Side-chain replacements in a minibinder against a DUF7344 protein

The target was a DUF7344 domain-containing protein from Natrialbaceae.

Target sequence: MNAESLDVVYGLLSEARRRYVLYYFLDNEHANIDGLSLQIAAWERDLTVDAVSEDHKQTVMLSLIHSHLPKLADHRLVEYDDRTGDVIADDEFDDIRSTVSRARTDDEQVEVTGDSKESFLYSEPLARSANNDQSD

Starting binder: SNRQDVLNFFREMAVKALRILKENGIEDKRIAKQHVHHVVLGEAKKKFKDFTDEELFDMAEEFVEEELN

Every structure and binding outcome here is a computed prediction, not a measurement.

1. The first replacement was H38R, in binder helix 2. The histidine lay against target I33, M61, I65 and T84 and hydrogen-bonded to the backbone of D82. The change seemed to hurt predicted binding badly, so the starting design remained the incumbent, the best so far. No reliable complex emerged. A long, charged arginine probably suited this largely nonpolar site less well than a compact ring.

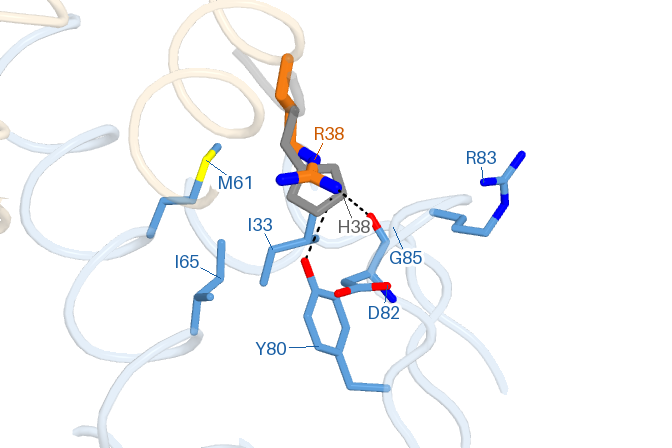
H38R, with the old side chain in gray, the new one in orange and target residues, including I33, M61, I65 and D82, in blue. Dashes in these pictures mark polar contacts in a single prediction; only those that persist from model to model count as bonds in the text.

2. E43W replaced a helix 2 glutamate that formed a salt bridge with target K57 while sitting near the target acids D34 and E54. Predicted affinity went sharply down, and the incumbent stayed. The variant could not be placed with confidence. Losing the lysine pairing may have cost more than was gained by easing repulsion from the acids.

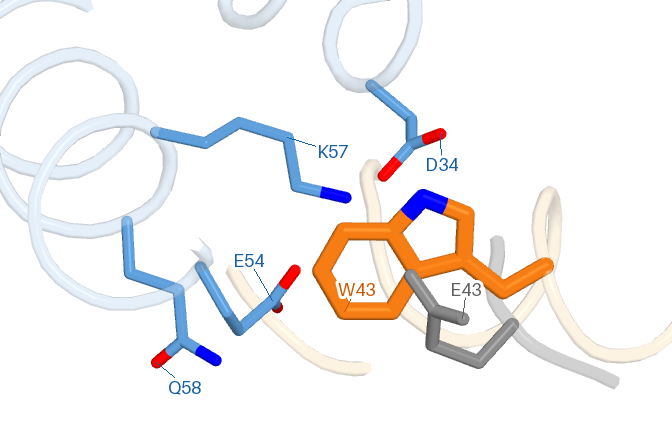
E43W laid onto the earlier pose, beside target D34, E54, K57 and Q58.

3. E43R reversed the charge at the same position, next to target D34, E54 and K57. The change was predicted to hurt binding severely and was dropped. Arginine might have paired with the acids, but no dependable pose was found. Both replacements here removed a negative charge and added bulk, and either could have been the problem.

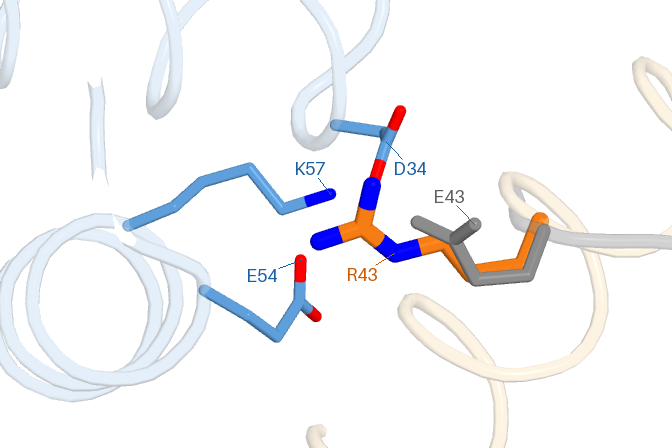
E43R laid onto the earlier pose, beside target D34, E54 and K57.

4. This step combined H35T in helix 2 with E61G in helix 3. H35 had hydrogen-bonded to target Q58 and rested on Q58, M61 and L62, while E61 had paired with target R83. The pair seemed to do great harm to modeled binding and was discarded. The binding mode became uncertain. Threonine may have covered too little surface, and glycine may have loosened the helix as well as removing a salt bridge, but the effects could not be separated.

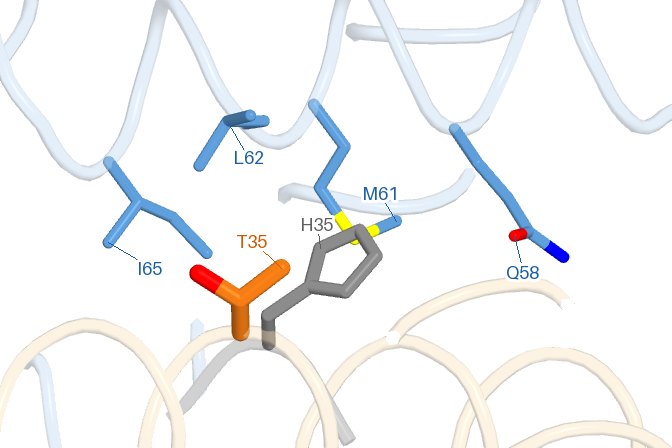
H35T with target Q58, M61, L62 and I65.

5. K46S and E61L came together. K46, in helix 2, had a salt bridge to target D34 and lay near the like-charged target K57, while E61 had its bridge to target R83. Computed affinity went down, leaving the incumbent in place. S46 only grazed target N131, L61 found no steady partner, and binder H38 lost its packing against target I65. Giving up the charge pairs for so little was a plausible cause.

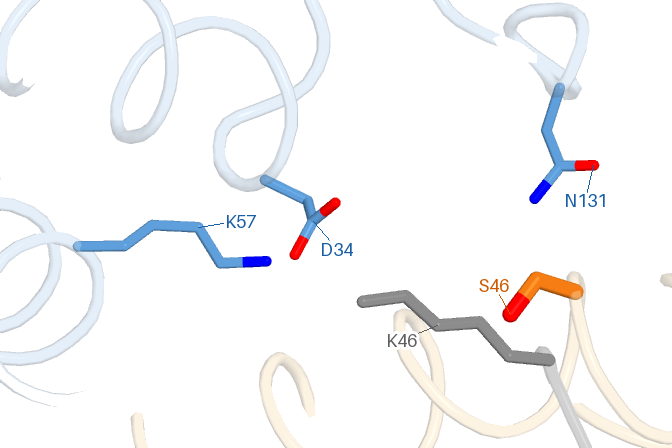
K46S with target D34, K57 and N131.

6. A17Q and R19K both altered helix 1, where A17 just brushed target Q58 and R19 formed a salt bridge with target D55. Together they hurt predicted binding greatly, and neither was kept. There was no trustworthy pose to inspect. Glutamine might have crowded the interface, or lysine might have paired less well with the aspartate.

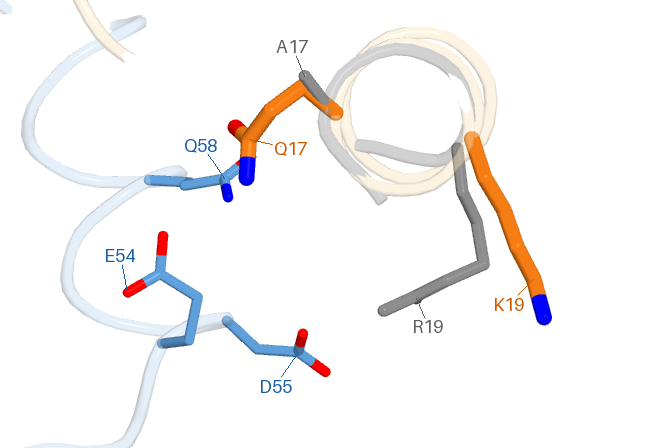
A17Q and R19K laid onto the earlier pose, near target E54, D55 and Q58.

7. N24W in helix 1 was paired with Q34W in helix 2. N24 had rested on target L62, while Q34 had touched target I65 and D82 and hydrogen-bonded to Y80. The replacements seemed very damaging to predicted binding, so the incumbent held. No convincing complex formed in the model. The broad, rigid rings may have been hard to accommodate, though neither could be blamed individually.

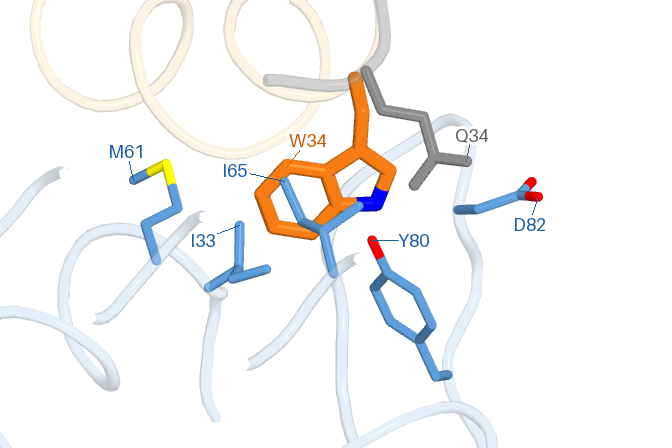
Q34W laid onto the earlier pose, near target I65, Y80 and D82.

8. K16R replaced a helix 1 lysine that made only glancing contact with target Q58. Predicted affinity went up, and this variant became the incumbent. R16 lay against target E54 and Q58 and formed a salt bridge with D55. Elsewhere, binder H38 gained a hydrogen bond to target Y80, while binder R30 and E61 lost their bridges to target D82 and R83. Since the charge was unchanged, the benefit probably came from arginine's reach and its flat guanidinium group, which can pack and pair at once.

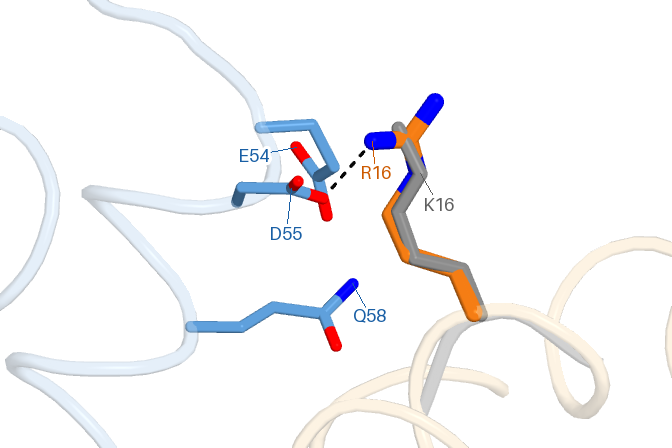
K16R with target E54, D55 and Q58.

9. With R16 carried forward, N24L replaced the asparagine resting on target L62. The change was predicted to weaken binding greatly and was rejected. L24 only skimmed target T59 and L62, and binder R16 lost its packing against target Q58. A hydrophobic neighbor did not guarantee a better fit for leucine, whose shape may have disturbed the seating of helix 1.

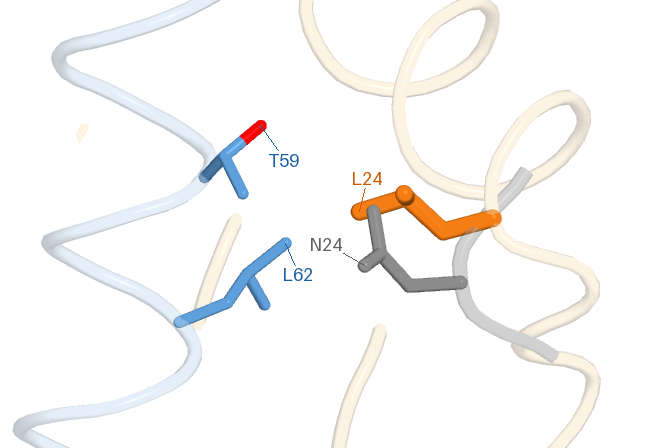
N24L with target T59 and L62.

10. R16Q and L21Y changed helix 1 together. R16 had engaged target E54, D55 and Q58, and L21 had leaned on target L62. The pair seemed to hurt modeled binding severely, and the incumbent stayed. Q16 scarcely reached target Q58, whereas Y21 still packed against L62. Binder Q34 also switched its hydrogen bond from target Y80 to D82. The lost arginine contacts were the likeliest explanation, although the tyrosine could have contributed.

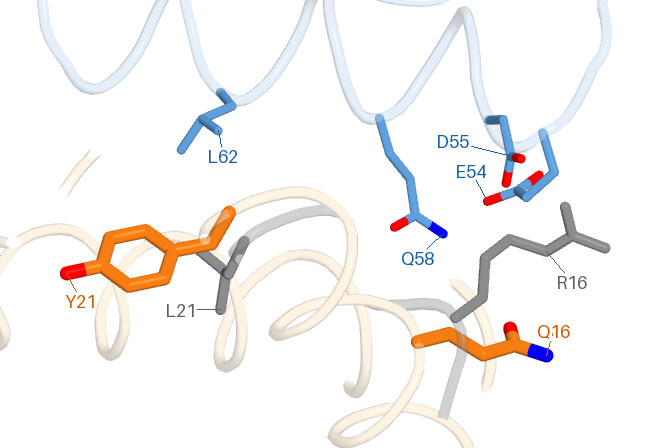
R16Q and L21Y with target E54, D55, Q58 and L62.

11. K46E reversed the charge of the helix 2 lysine that paired with target D34 near target K57. Computed affinity fell, and the replacement was not kept. The binder took a different pose, in which E46 had no lasting target contact. Losing the attraction to D34 would fit both this result and step 5, though the changed pose made that reading tentative.

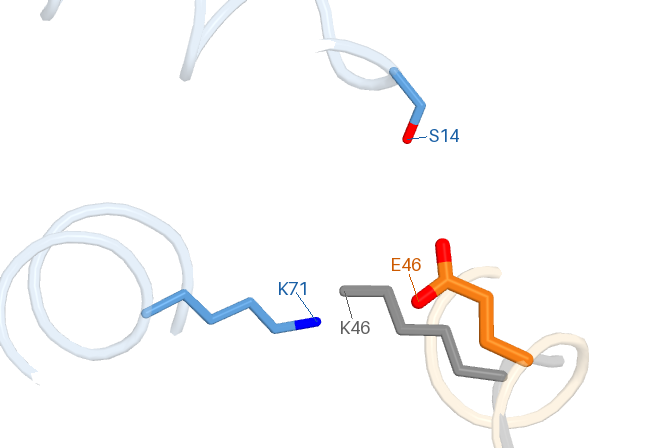
K46E with the old binder laid onto the new pose, showing target S14 and K71.

12. Q34W and H35T replaced neighbors in helix 2. Q34 had contacted target I65, Y80 and D82, and H35 now lay across target Q58, M61, L62 and I65. The combination hurt predicted binding badly and was set aside. The model gave no reliable placement. Each replacement had now appeared in two poor pairs, which cast suspicion on both without isolating either.

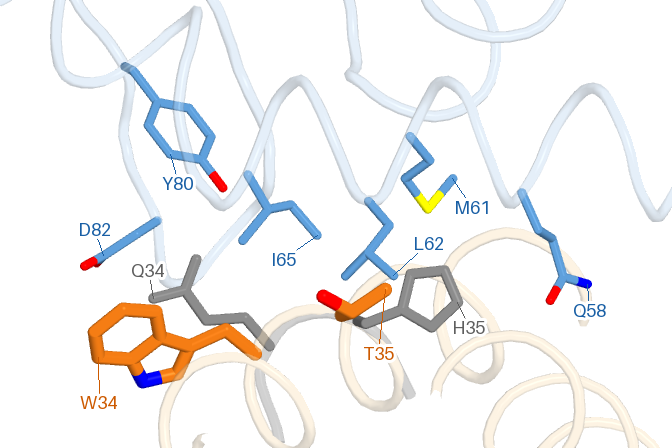
Q34W and H35T laid onto the earlier pose, with target Q58, M61, L62, I65, Y80 and D82.

13. I20Q replaced a helix 1 isoleucine that sat against target D55 and Q58. It seemed to cost a great deal of predicted affinity, so I20 stayed. No bound arrangement could be assigned with confidence. Polar residues also have carbon-rich stems, and isoleucine may have packed against these more firmly than a flexible amide side chain could.

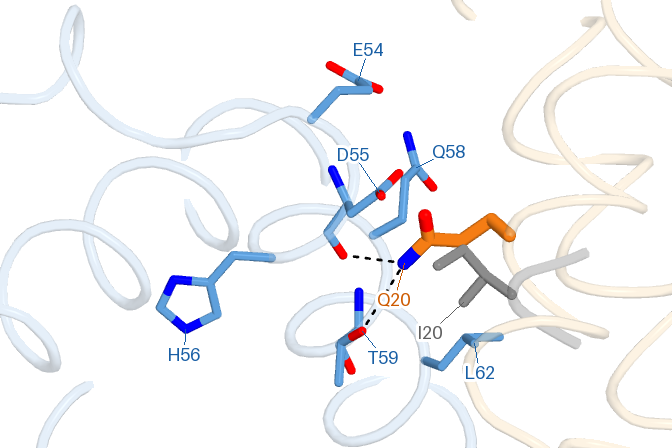
I20Q with nearby target residues, including D55, Q58, T59 and L62.

14. A17F put an aromatic ring on helix 1 where alanine had lightly touched target Q58. Modeled affinity dropped steeply, and the incumbent was retained. Without a credible pose, the cause could only be guessed: there may have been room for a methyl group here but not for a ring.

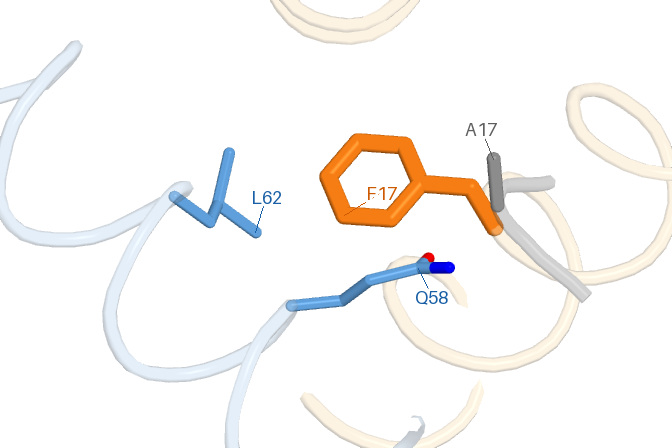
A17F laid onto the earlier pose, beside target Q58 and L62.

15. H35F came with E67Q. H35 had covered target Q58, M61, L62 and I65, while E67, in helix 3, had no steady target contact. The pair helped predicted binding, and both entered the new incumbent. F35 covered the same residues, and Q67 remained unengaged. Binder R30 regained its bridge to target D82, while binder H38 gained packing against target T84 and lost its I65 packing and Y80 hydrogen bond. Phenylalanine plausibly matched this mostly hydrophobic patch better, but a contribution from E67Q could not be excluded.

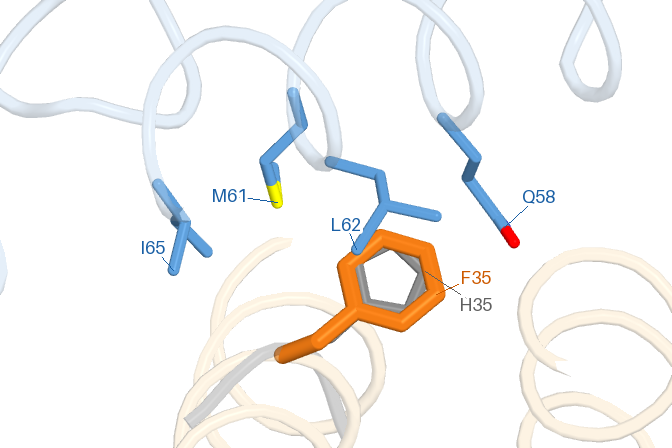
H35F with target Q58, M61, L62 and I65.

16. Q34R replaced the helix 2 glutamine that touched target I65 and D82 and hydrogen-bonded to Y80. The change seemed to help predicted binding and was carried forward. R34 kept only the packing against D82, so the contacts alone did not explain the gain. A positive charge near that aspartate may have been favorable, although no salt bridge was modeled between them.

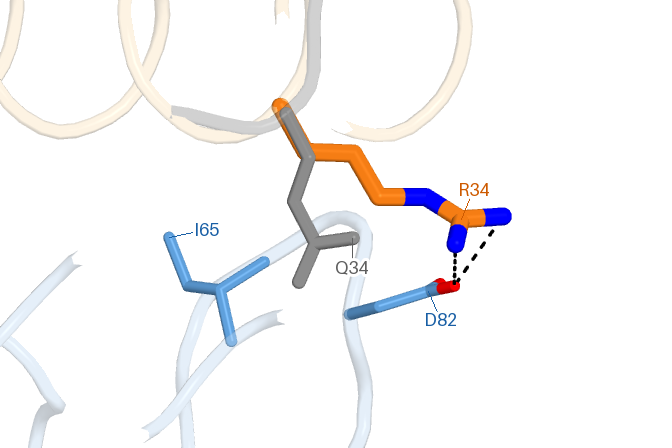
Q34R with the old binder laid onto the new pose, showing target I65 and D82.

17. A17Q was tried alone, at the helix 1 alanine that brushed target Q58. Predicted affinity went down, and the incumbent stood. Q17 packed against Q58 and hydrogen-bonded to it, and binder V39 gained contact with target M61, but binder R16 and I20 both lost packing against target D55. As with phenylalanine, extra bulk here may have displaced useful neighbors.

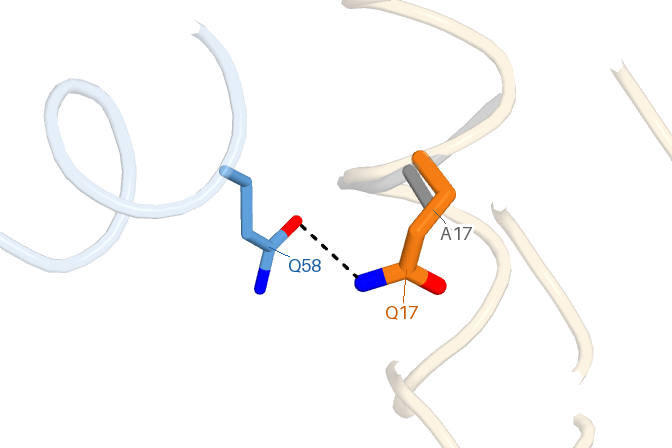
A17Q with target Q58.

The best design came from step 16. It carried K16R, Q34R, H35F and E67Q, had a confidently modeled interface, and was predicted to bind far better than the start.

Final binder: SNRQDVLNFFREMAVRALRILKENGIEDKRIAKRFVHHVVLGEAKKKFKDFTDEELFDMAEEFVEEQLN

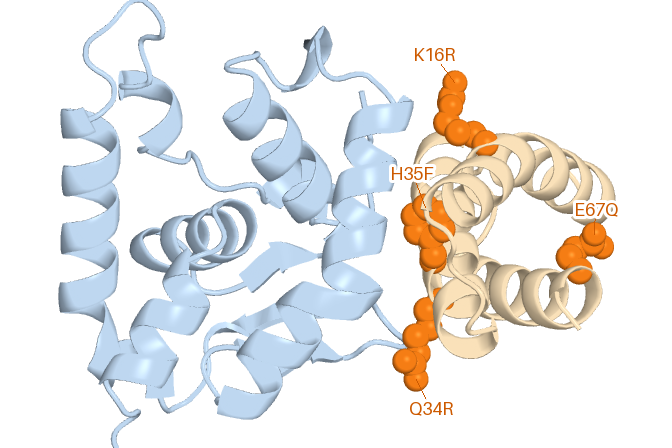
The final complex, with the target in pale blue, the binder in pale orange and side chains that differ from the start as orange spheres.

Against the target's E54, D55 and Q58, the predictions favored arginine at binder position 16, isoleucine at 20 and a small alanine at 17, with R19 also pairing with D55. Against the hydrophobic target M61, L62 and I65, they favored a design with a nonpolar aromatic ring at binder position 35, supported by L21, N24, I26 and I31, although F35 was never separated from E67Q. Near target D82, they preferred arginine at binder position 34 and the original histidine at 38, which bonded to the target backbone.

The predictions also favored keeping binder E43 and K46, even though their starting salt bridges were absent from the final model. They disfavored larger side chains at 17, a polar amide at 20, leucine at 24, arginine at 38, tryptophan or arginine at 43, and an acid at 46. Tryptophan at 24 or 34 and threonine at 35 also looked best avoided, on the weaker evidence of paired replacements.